# Reading a nanobody interface, edit by edit

The target is a bacterial EfeO-type cupredoxin-like domain-containing protein.

Target sequence: MVAVEAKGGTTTDKEPFPTATLPEGKGYELEAPNAEGRWEVSTYRWDPNQIIVNQGDEVTLEILGVNGAEHPSVIDGYDISFSVKRGQLTTVAFTADKAGVFELRCGTHQPSMVGELIVLAVS

Starting nanobody, numbered sequentially along the chain: QVQLQESGGGLVQAGGSLRLSCATSTHIDSNYIMAWFRQAPGKEREFVAVLFFRNGRTDYANSVKNRFTISRDNAKNTVYLQMNSLKPEDTAVYYCAAFERDSGTTVGYIEPNWGQGTQVTVSS

All structures and outcomes here are computed, and none is measured in a laboratory.

## The CDR loops across the target's strands

The first variant pairs R54→N in CDR2 with Y109→Q in CDR3. It ranks far lower than the template, meaning the best design so far, here the starting nanobody. In the template, R54 forms a salt bridge with target E62, while Y109 hydrogen-bonds to the backbone of target S83 and lies against S83, Q88 and T90. The edits remove a charge and an aromatic ring together, and the variant has no reliable placement, so their effects cannot be separated.

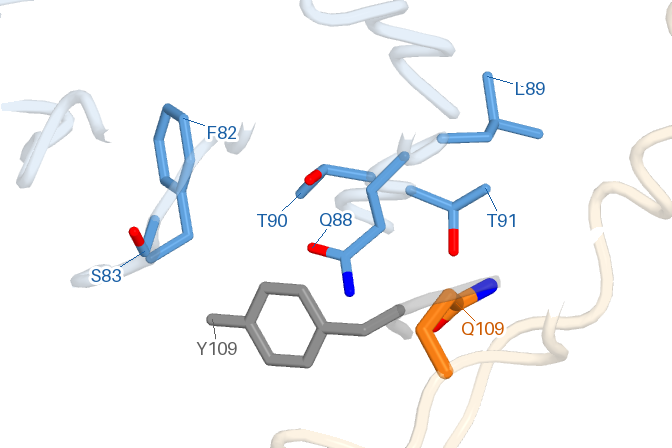
Y109→Q laid onto the template's pose near target S83, Q88 and T90, with the old side chain gray, the new one orange and target residues blue. These views use one predicted model apiece and draw its polar contacts as dashes; the description keeps to bonds found in a majority of the models.

D59→K, in CDR2, is predicted to weaken binding. Binder D59 sits near the like-charged target D47, so a positive charge might seem attractive, yet the modelled pose becomes uncertain. Binder R57 already pairs with D47, and a long lysine may crowd or repel it. The template stays.

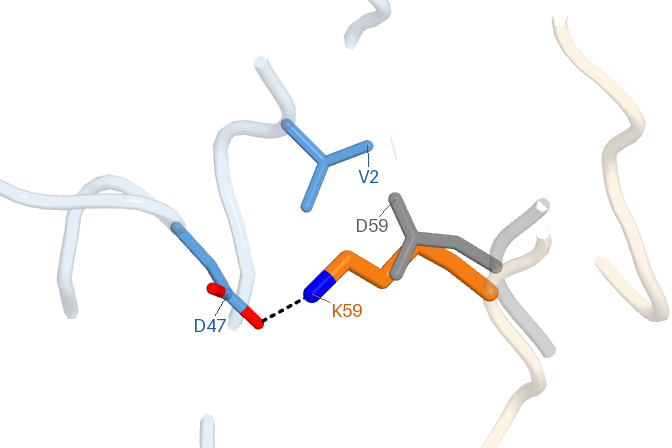
D59→K beside target V2 and D47.

With I33→K in CDR1 and F52→Y in CDR2, predicted affinity is much lower. Both original side chains rest on target E62, and I33 also meets target L89. Lysine could pair with E62, but it also brings a charge next to a leucine, while tyrosine adds a hydroxyl that needs room and a partner. No trustworthy pose shows which matters, and neither edit is kept.

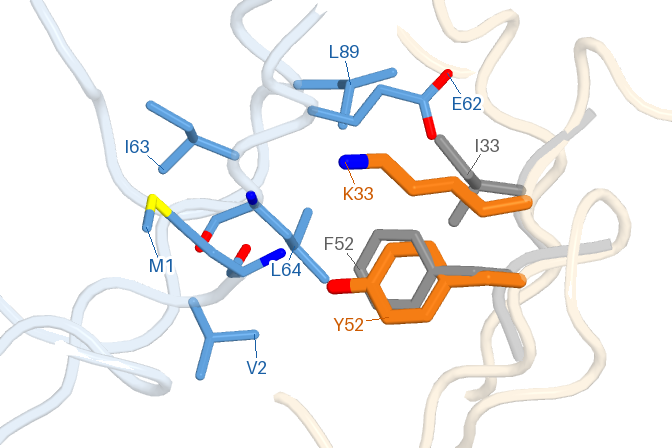
I33→K and F52→Y laid onto the template's pose near target M1, V2, E62, L64 and L89.

## CDR3 along the target's L89–A93 strand

The variant carrying V107→S and Y109→S is expected to be a far weaker binder. In the template, V107 leans on target F82, and Y109 covers target S83, Q88 and T90. Small, polar serines probably leave these surfaces exposed, although no dependable pose confirms this.

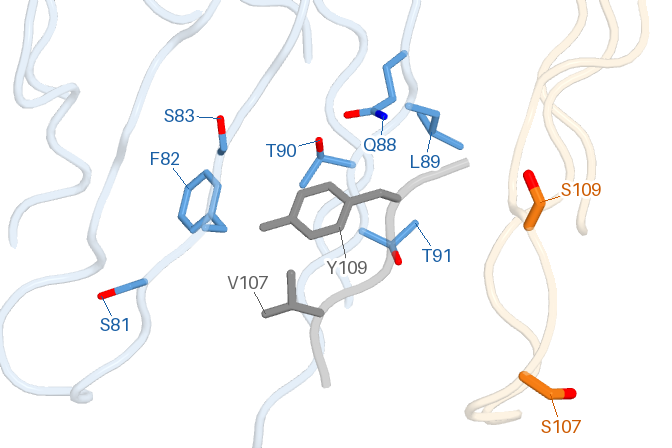
V107→S and Y109→S laid onto the template's pose near target F82, S83, Q88 and T90.

G108→A leaves predicted binding about the same. Binder residues 106, 108 and 110 hydrogen-bond, backbone to backbone, with target A93, T91 and L89, the alternating pattern of paired β-strands. Alanine preserves the backbone pairing with T91, though a further hydrogen bond to T91 goes, as does the salt bridge between framework E44 and target R86. A methyl group seems tolerable here, but the template is unchanged.

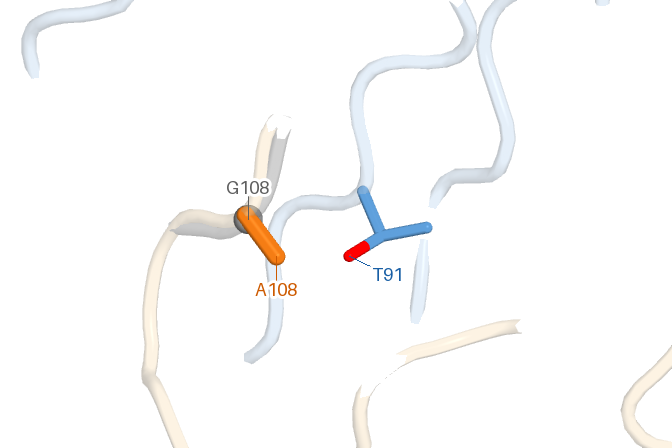
G108→A next to target T91.

Together, D102→E and T106→V rank lower. Binder position 102 has no lasting target contact with either side chain, and V106 keeps the backbone bond to target A93. Binder F52 even gains packing against target M1, and R101 against target E62. These contacts do not explain the decline, and both edits are dropped.

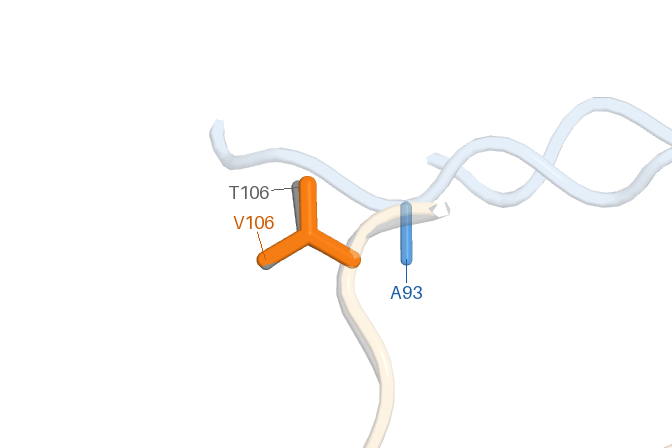
T106→V next to target A93.

For Y109→W with I110→F, predicted binding is much weaker, and the pose is unreliable. The template's I110 both pairs with the backbone of target L89 and rests against that residue. Larger rings may not fit so close to the paired strands, and tryptophan lacks the tyrosine hydroxyl that can reach the backbone of target S83. Either edit could be responsible.

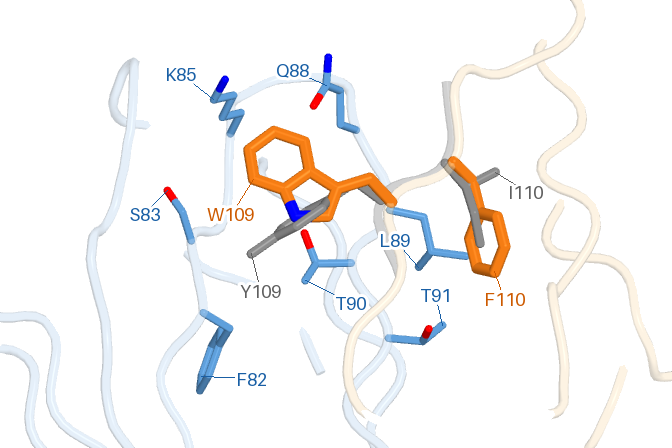
Y109→W and I110→F near target S83, Q88, L89, T90 and T91.

## The patch around target L64 and L89

Combining F52→M with F99→E is predicted to weaken binding sharply. Binder F52 lies against target E62, and F99, in CDR3, spreads over target L64, G87, Q88 and L89. Burying a carboxylate between leucines is usually costly, which makes glutamate a plausible culprit. However, the ring at 52 is lost too, and the variant cannot be positioned with confidence.

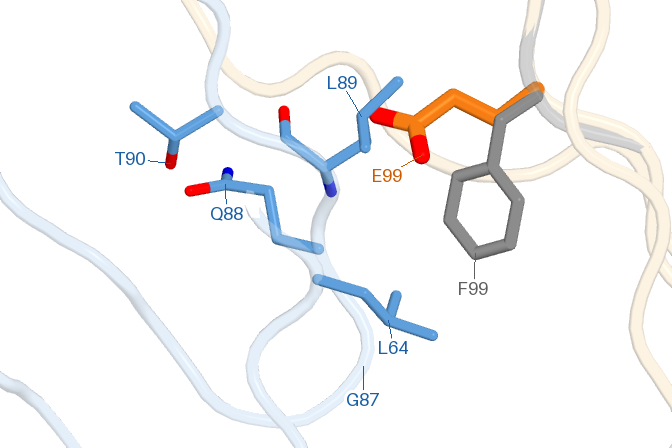
F99→E laid onto the template's pose near target L64, G87, Q88 and L89.

On its own, I110→T ranks far lower. Threonine is β-branched like isoleucine and suits a strand, but offers less nonpolar surface to target L89. In this template, that smaller contact may be too little to hold CDR3 in place, though the pose is too uncertain to tell. Isoleucine stays.

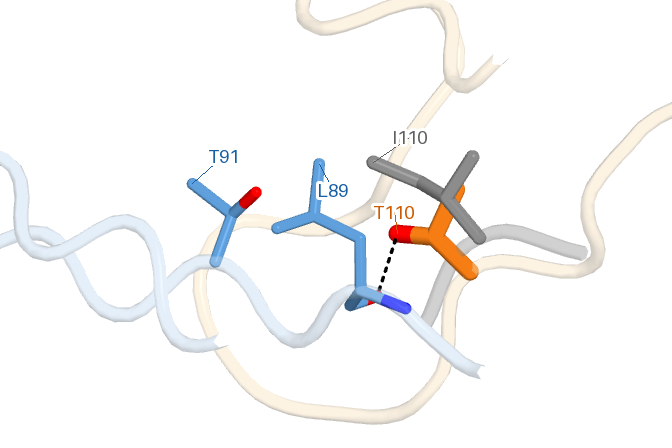
I110→T beside target L89 and T91.

F99→S and P112→Y give a variant with much lower predicted affinity and no settled pose. Serine cannot cover the leucine patch as F99 does. Binder P112 only grazes target G87, but proline restricts the backbone, so replacing it could also reshape CDR3. Neither edit is carried forward.

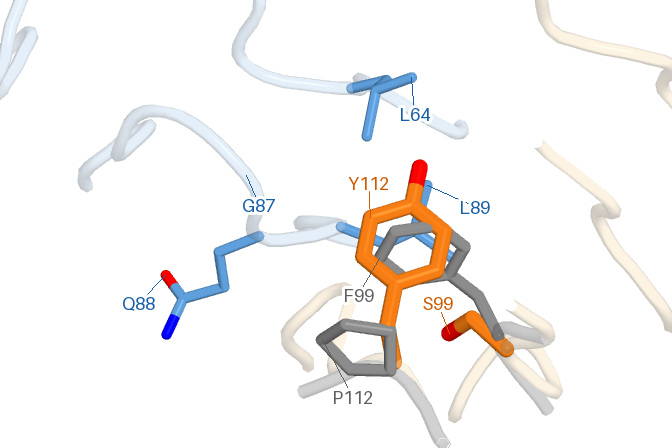
F99→S and P112→Y laid onto the template's pose near target L64, G87, Q88 and L89.

With F99→L alone, the nanobody is expected to be a much weaker binder. Leucine keeps the position hydrophobic, yet a credible pose is still lost. This isolates position 99 and suggests that spanning target L64, Q88 and L89 takes the broad, flat shape of phenylalanine. The glutamate and serine variants fit the same reading.

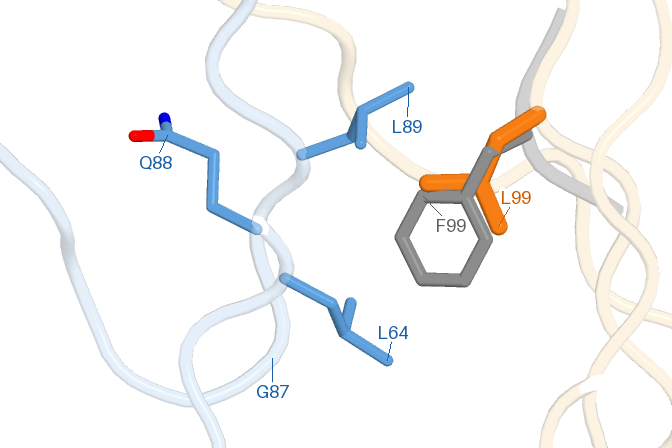
F99→L beside target L64, G87, Q88 and L89.

## CDR3 near target E62, Q88 and T91

R101→Y is predicted to strengthen binding. The arginine forms a salt bridge with target E62, whereas the tyrosine gives that up and settles against target T60 and T91. An exposed salt bridge often contributes little because water competes for both charges, and a ring covering the threonines may be worth more. Binder R54 also remains as a partner for E62. This variant becomes the template.

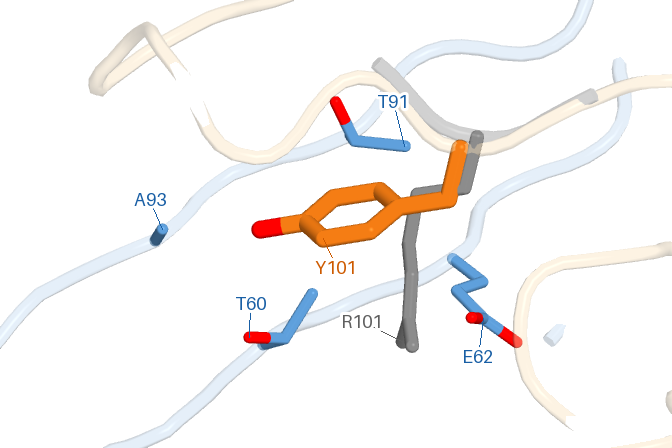
R101→Y among target T60, E62, T91 and A93.

After E111→Q, the rank is essentially unchanged. Binder E111 hydrogen-bonds to target Q88, while glutamine makes only a glancing contact there. Neither that bond nor the negative charge appears to matter much. The template keeps E111.

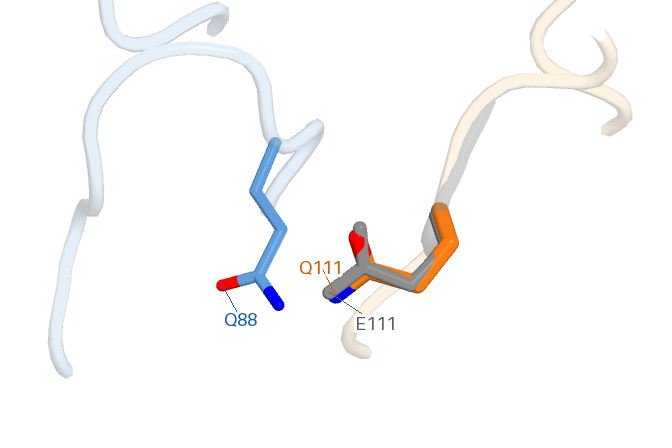
E111→Q next to target Q88.

When G108→A and I110→T are made together, predicted affinity is higher, and both join the template. A108 retains the backbone pairing with target T91 while shedding glycine's additional bond. T110 still pairs with and lies against target L89. Binder Y101 now hydrogen-bonds to target E62 and packs against E62 and L89, leaving T60, while framework F37 loses touch with target G87.

In the starting design, G108→A was neutral and I110→T ranked far lower. Y101 may now supply cover for L89 that threonine lacks, or alanine may steady the strand. Neither edit is tested alone alongside Y101, so the gain belongs to the combination in this setting.

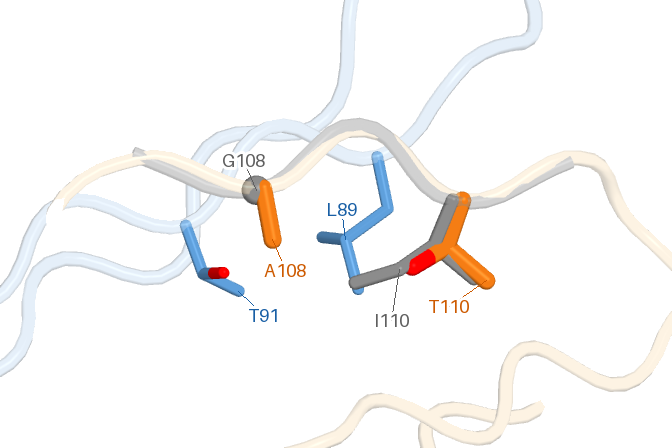
G108→A and I110→T along target L89 and T91.

## CDR2 near target V2, D47 and E62

The variant with R54→S and D59→S is expected to be a stronger binder and becomes the template. S54 replaces the salt bridge to target E62 with a hydrogen bond. S59 keeps the contact that D59 makes with target V2 in the preceding template, without putting a negative charge near target D47. Binder F52 now reaches V2 too, and Y101 regains target T60.

Small, neutral side chains may relieve repulsion and let CDR2 sit closer, which would also fit the lower rank of lysine at 59. The two serines share the credit. The result also hints that losing R54's charge was not the main problem in the first variant, although the surroundings differ.

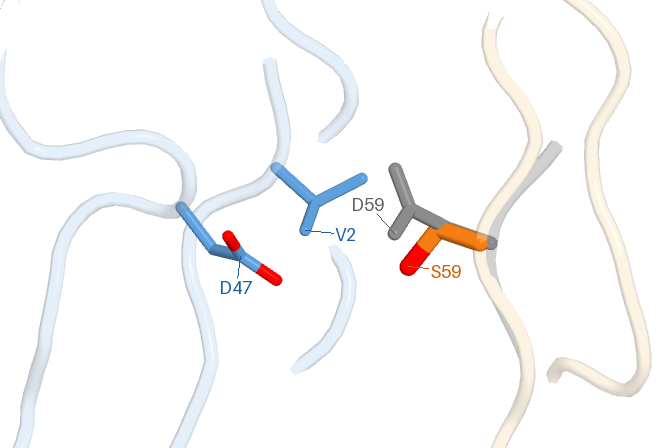
D59→S beside target V2 and D47.

## CDR3 near target A93

T105→N makes no appreciable difference to predicted binding. Threonine and asparagine each just brush target A93, so this exchange of small polar side chains probably has little to act on. T105 is retained.

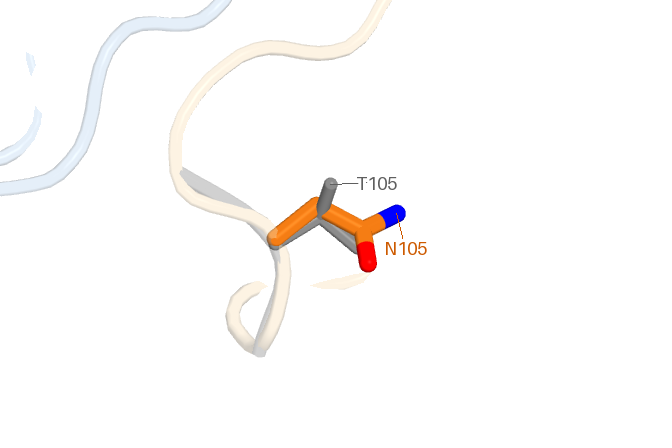
T105→N, with no target residue close enough to be drawn.

## What the target wants from a binder

The best design carries R54→S, D59→S, R101→Y, G108→A and I110→T. It ranks far higher than the starting nanobody, and its predicted interface is moderately confident.

Final sequence: QVQLQESGGGLVQAGGSLRLSCATSTHIDSNYIMAWFRQAPGKEREFVAVLFFSNGRTSYANSVKNRFTISRDNAKNTVYLQMNSLKPEDTAVYYCAAFEYDSGTTVAYTEPNWGQGTQVTVSS

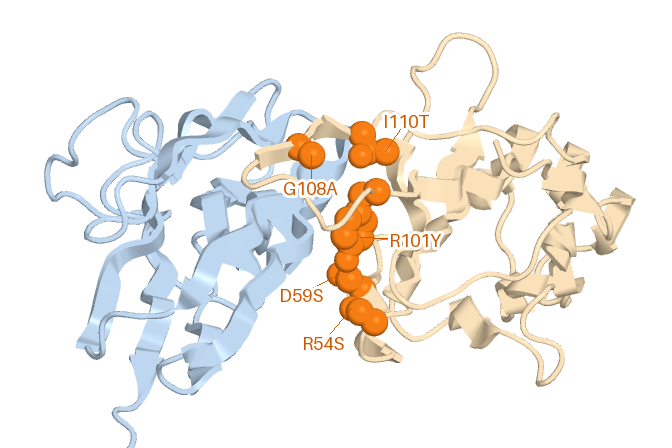
The whole final complex, with the target pale blue, the binder pale orange and the side chains that differ from the start as orange spheres.

The predictions favor a CDR3 whose backbone, at binder positions 106, 108 and 110, pairs with target A93, T91 and L89. Alanine at 108 and threonine at 110 suit this strand together when Y101 is present, whereas T110 alone in the starting design ranks far lower.

Around that strand, they favor aromatic cover. Binder F99 spans target L64, Q88 and L89, and even leucine is a poor substitute. Y101 covers target T60, L89 and T91 and hydrogen-bonds to E62. Y109 lies across target S83, Q88 and T90, and every variant replacing it ranks far lower, though always with another edit. Nonpolar support comes from binder I33 on target L89, F47 and V50 on L64, F52 on M1 and V2, and V107 on F82.

Near the target's acidic residues, the predictions favor small, neutral side chains at binder 54 and 59, with R57 retaining its salt bridge to target D47. Target E62 appears well served by hydrogen bonds and packing without a salt bridge, and binder positions 105 and 111 tolerate the conservative swaps tried. The changes to avoid, on these predictions, are lysine at 59, a smaller or charged side chain at 99, and paired edits that shrink 107 and 109 or enlarge 109 and 110.